Engineer: The target is a PEP-CTERM protein-sorting domain-containing protein from Niveibacterium: MIRTLTLAGLIALLPATSFAAPITSADGWQTFYFGDTGSSWLDAPAFDDTALPSHFELTLDHAALLQVTDGGFAGDRFDVQVNGKHLGFTSTVAAGTDDLGLDFDAAYASTTHSHGSWLLAAGSYTITGTAADSAFGAGIGALRVAEVPEPSSLAMLLGGLGLLGATRFARKR

The starting binder is a nanobody: QVQLQESGGGLVQPGGSLRLSCAASGTDFRLLGAGWYRQAPGKERELVASISTSGRTIYAESVEGRFTISRDNVKNTLYLQMNSLKPEDTAMYYCRDYWDGSWGQGTQVTVSS

Where do they meet?

Analyst: Numbering runs sequentially along each chain. The binder's CDR2 and nearby framework reach target S18, F19, Q30, D43, H55, F56 and L102. CDR1 meets target Y33, while CDR3 and framework Y37 face the target loop from A44 to D48. All structures and outcomes here are computed, not measured.

Engineer: The first round edits the binder from L to K at position 32, whose backbone hydrogen-bonds to target Y33. Is that beneficial?

Analyst: No, it is predicted to be highly detrimental. No reliable pose emerges. A charge may be unwelcome near the hydrophobic target residues L102 and I140.

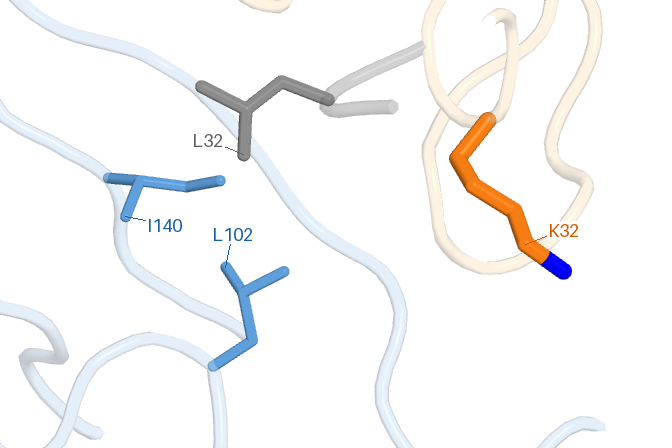
L to K at position 32 is overlaid on the parent's pose, old side chain gray, new orange, and target L102 and I140 blue. Each close-up shows one of several predicted models, with close polar atoms joined by dashes; a bond that most other predictions lack is treated as absent in the text.

Engineer: Is binding enhanced by L to D at position 32 with G to S at position 33, where glycine grazes target Y33?

Analyst: No, predicted binding is diminished, and the placement is uncertain. Charge at 32 may again be responsible, though serine could contribute.

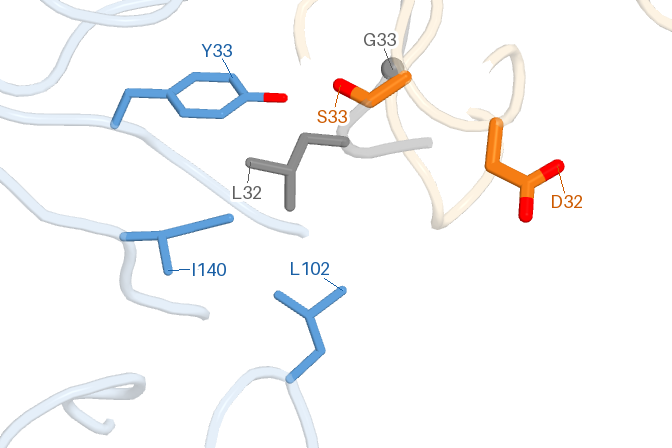
L to D at position 32 and G to S at position 33 are overlaid on the parent's pose near target Y33, L102 and I140.

Engineer: Binder T53 rests on target L102, and Y59 shares a backbone hydrogen bond with target F19. Would T to I at position 53 with Y to W at position 59 tighten or loosen the grip?

Analyst: Tighten it greatly, by prediction, so this becomes the parent. I53 adds target I140, while W59 keeps the bond and packs against target F19 and A20. Both plausibly bury more hydrophobic surface.

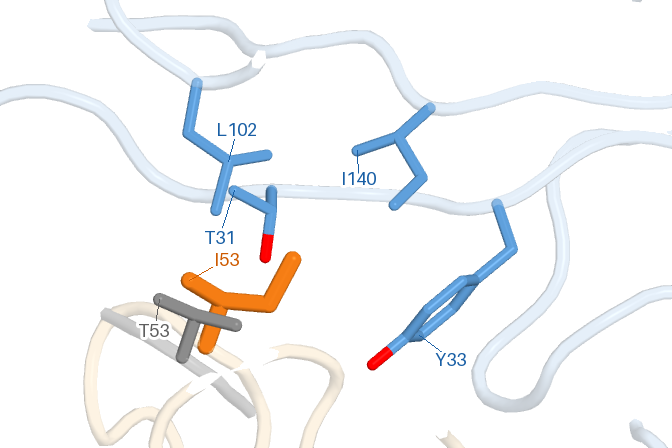
T to I at position 53 appears with target T31, Y33, L102 and I140.

Engineer: Binder S52 skims target T31 and Y33. Should we expect improvement from S to A at position 52?

Analyst: No, expect no meaningful change, and serine stays. Alanine's contacts are equally faint, suggesting the hydroxyl contributes little.

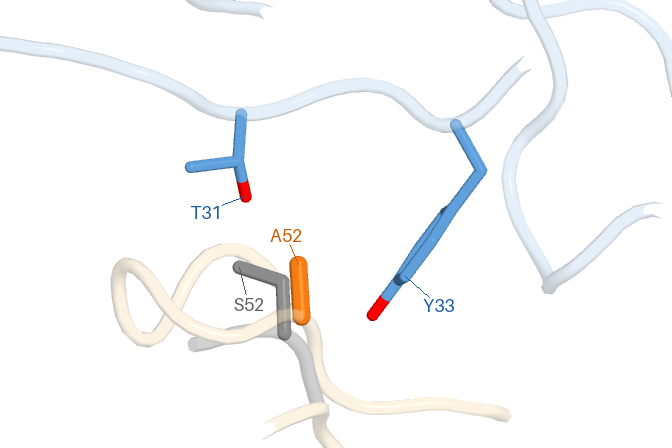
S to A at position 52 appears with target T31 and Y33.

Engineer: Is I to V at position 53, which lies against target L102 and I140, a gain or a loss?

Analyst: A predicted gain, and the new parent. Valine packs against target T31 and L102, so a smaller branched hydrophobe may fit more comfortably.

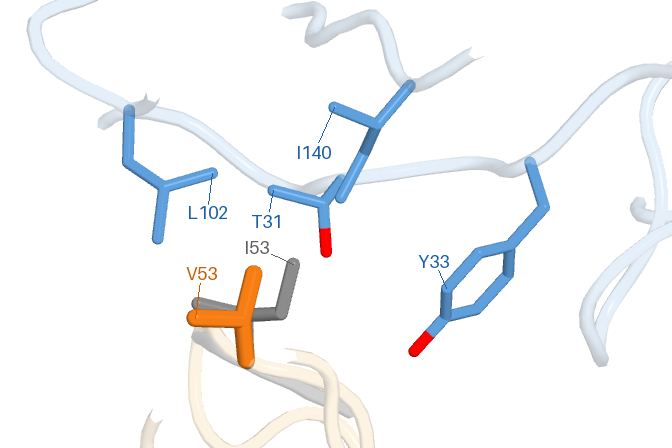
I to V at position 53 appears with target T31, Y33, L102 and I140.

Engineer: Binder W59 covers target F19 and A20, and G101 in CDR3 brushes target F47. Is W to V at position 59 with G to M at position 101 beneficial?

Analyst: No, it is modelled as severely detrimental, with no dependable pose. Lost aromatic packing or new bulk at 101 could be responsible.

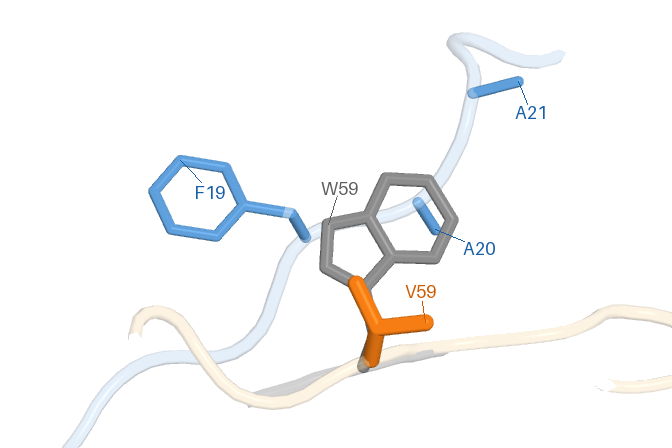
W to V at position 59 appears with target F19, A20 and A21.

Engineer: Is binding enhanced by changing that tryptophan alone, W to Y at position 59?

Analyst: No, predicted binding is diminished. The backbone bond survives, but packing against target F19 and A20 disappears, suggesting that tryptophan's larger ring matters.

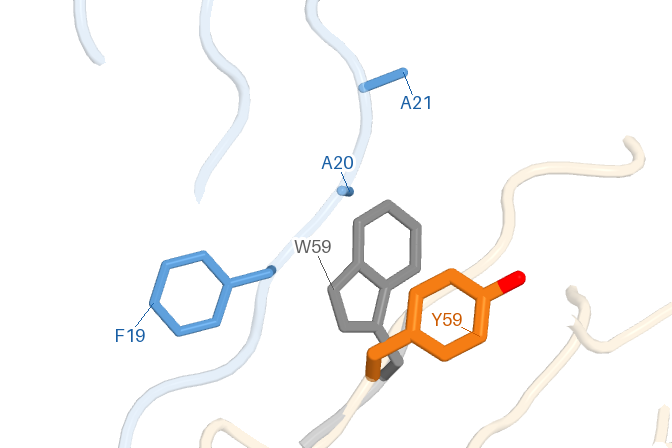
W to Y at position 59 appears with target F19, A20 and A21.

Engineer: Binder L32 has its backbone bond to target Y33, and T57 lightly meets target F19 and A20. Would L to I at position 32 with T to K at position 57 tighten or loosen the grip?

Analyst: Tighten it, in the model, and both edits enter the parent. Yet I32 has no stable contact, and K57 only grazes target F19 through A21. Binder S50 also loses a hydrogen bond to target D43's backbone, and binder I58 leaves target S18. The contacts don't explain this gain.

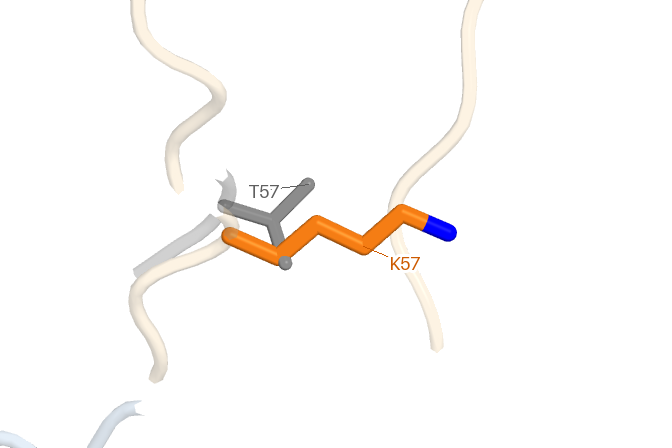
T to K at position 57 appears with no target residue close enough to draw.

Engineer: Binder V53 now touches target T31, L102 and I140, and W59 still covers F19 and A20. Should V to T at position 53 with W to Y at position 59 improve things?

Analyst: No, expect a decline. T53 only skims target T31 and Y33, and Y59 keeps just its backbone bond. The lost packing probably outweighs a new contact between binder E61 and target T17.

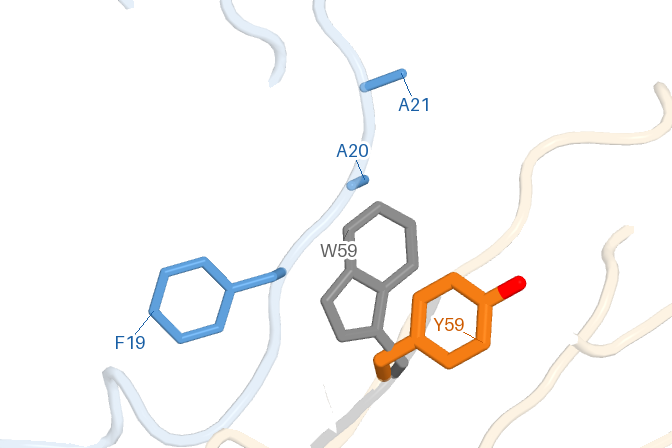
W to Y at position 59 appears with target F19, A20 and A21.

Engineer: Binder S52 grazes target T31, while R96 leans on target F47 and salt-bridges D48. Is S to H at position 52 with R to M at position 96 a gain or a loss?

Analyst: Seemingly a wash in the predictions, so the parent stays. H52 hydrogen-bonds to target T31 and D43 and packs against Y33 and D43, while binder V53's backbone bonds to target Y33. But M96 loses the salt bridge and most contact with F47, and binder Y37 stops packing against D48. These changes may cancel.

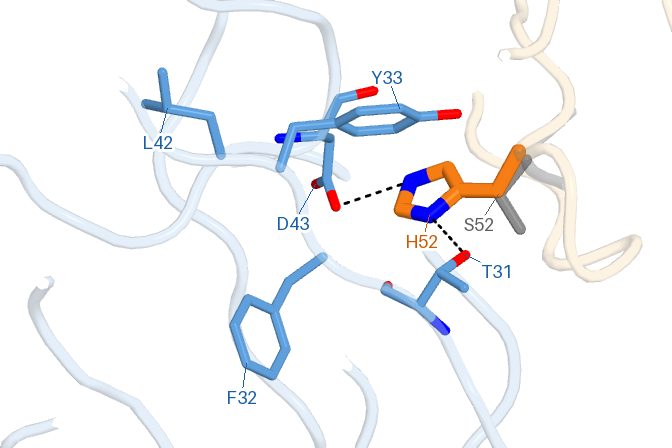
S to H at position 52 appears with target T31, Y33 and D43.

Engineer: Binder I58 rests on target D43, and G101 brushes target F47. Is I to F at position 58 with G to L at position 101 beneficial?

Analyst: No, it is predicted to be strongly detrimental. No trustworthy pose results, and either larger side chain might crowd the interface.

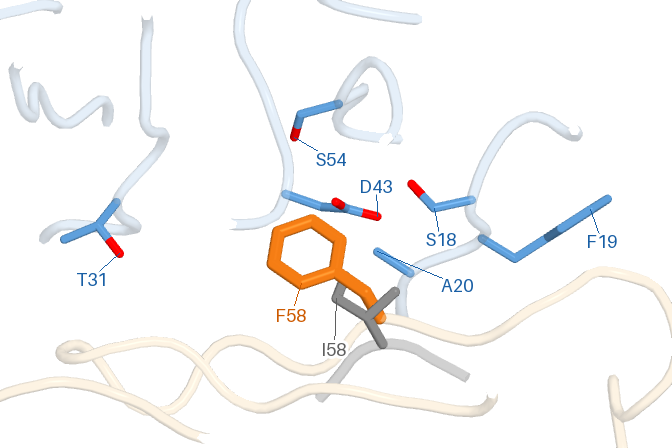
I to F at position 58 appears with target S18, F19, A20 and D43.

Engineer: Is binding enhanced by I to K at position 58 alone, beside that same aspartate?

Analyst: No, predicted binding is sharply diminished. Lysine salt-bridges target D43 and packs against it and A20. However, binder S54 loses a hydrogen bond and packing with target T31, and binder R56 trades its bond to target H55's backbone for one to A21's. The new charge pair seems to unsettle its neighbors.

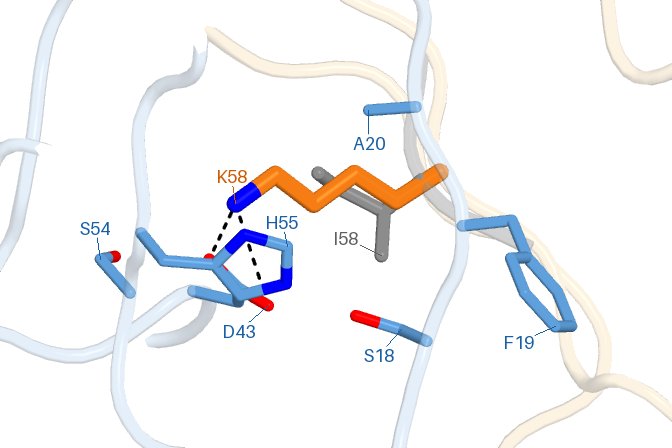
I to K at position 58 appears with target A20, D43 and H55.

Engineer: Binder K57 skims target F19 through A21, and Y98 lies on target A44 and P45. Would K to I at position 57 with Y to Q at position 98 tighten or loosen the grip?

Analyst: Loosen it, by prediction. The pose shifts, leaving I57 without lasting contact. Q98 keeps target P45 and gains a backbone bond to Y33, but loses A44. The missing ring may matter, though neither edit is isolated.

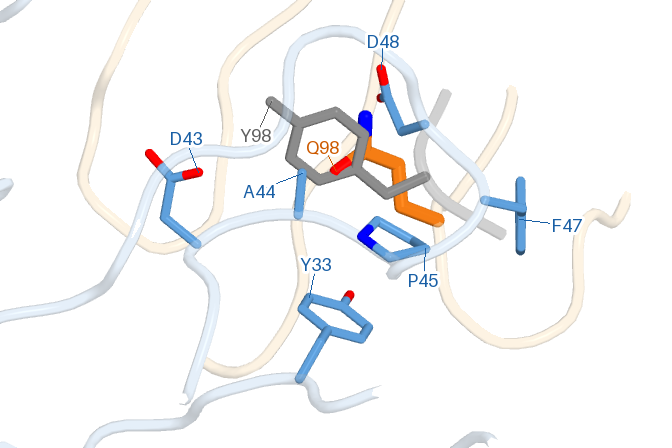
Y to Q at position 98 appears with target Y33, A44 and P45.

Engineer: Binder S52 and G101 scarcely reach target T31 and F47, respectively. Should we expect improvement from S to Y at position 52 with G to I at position 101?

Analyst: No, expect a steep decline, with no reliable placement. Either position may lack room for so much bulk.

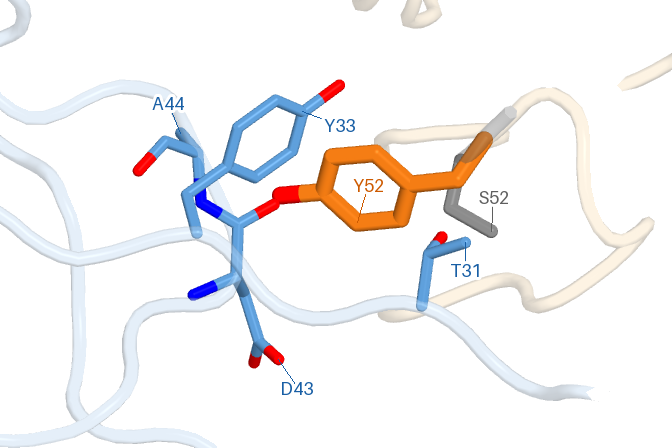
S to Y at position 52 is overlaid on the parent's pose near target T31, Y33, D43 and A44.

Engineer: Is Y to L at position 98, over target A44 and P45, a gain or a loss?

Analyst: A large predicted loss. Leucine retains only P45, suggesting that a broad, flat ring spans this loop better.

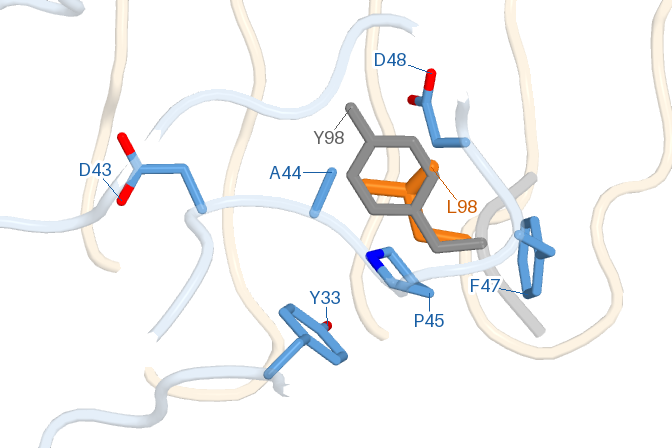
Y to L at position 98 appears with target A44, P45 and F47.

Engineer: Binder R56 bonds to target H55's backbone and lies against target F56. Is R to Y at position 56 beneficial alongside Y to A at position 98, over A44 and P45?

Analyst: No, the pair is computed to be very detrimental, and no convincing pose appears. Two useful anchors are probably lost together.

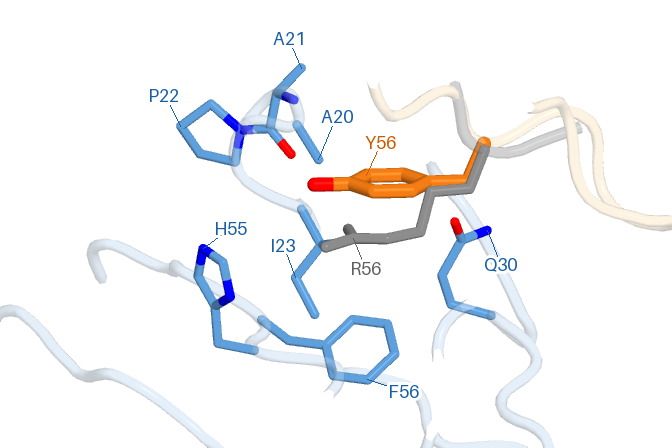
R to Y at position 56 is overlaid on the parent's pose near target Q30, H55 and F56.

Engineer: Binder S54 nestles against target Q30 and T31, hydrogen-bonding to T31's backbone and side chain. Binder D100 grazes target F47. Is binding enhanced by S to T at position 54 with D to R at position 100?

Analyst: No, predicted binding is greatly diminished. T54 only brushes target W29 through T31, and R100 holds no contact, although binder I32 gains packing against target Y33. The added methyl may spoil the hydrogen bonds, but the charge reversal could also hurt.

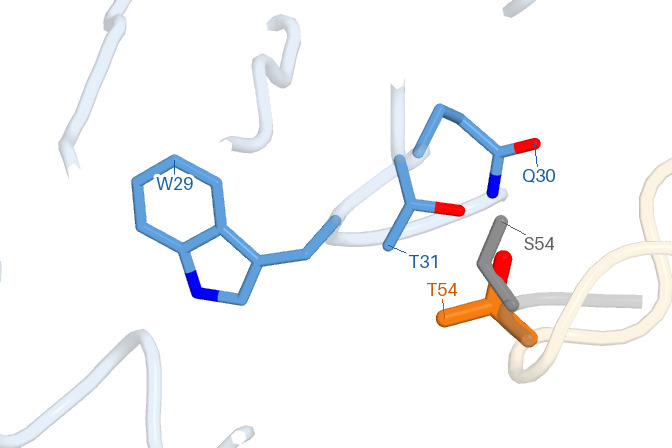
S to T at position 54 appears with target W29, Q30 and T31.

Engineer: Which design is best overall?

Analyst: The round eight parent, carrying I32, V53, K57 and W59, is predicted to bind far better than the start, with a confidently modelled interface: QVQLQESGGGLVQPGGSLRLSCAASGTDFRLIGAGWYRQAPGKERELVASISVSGRKIWAESVEGRFTISRDNVKNTLYLQMNSLKPEDTAMYYCRDYWDGSWGQGTQVTVSS

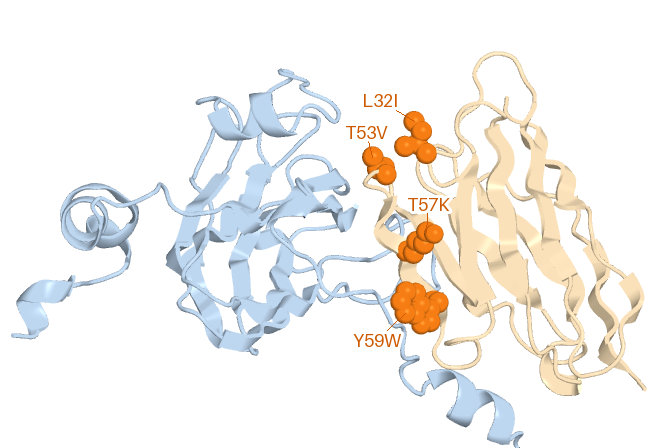
The final complex shows the target pale blue, the binder pale orange, and side chains changed from the start as orange spheres.

Engineer: What does this target want from a binder?

Analyst: In CDR2, the predictions favor a compact hydrophobe, V53, against target T31, L102 and I140, and a large aromatic, W59, over target F19 and A20. Between them, they favor keeping small, polar S54 at target T31, long R56 at target H55 and F56, and aliphatic I58 at target D43.

In CDR3, they favor aromatic Y98 across target A44 and P45. Binder R96 and Y37 hold target D48, although losing R96 is tolerated alongside H52, and binder E61 and E64 pack against target F19.

They disfavor lysine at 58, smaller residues at 59 or 98, and probably any charge at 32. Bulk at 101 also looks risky, though it only ever appears with another edit.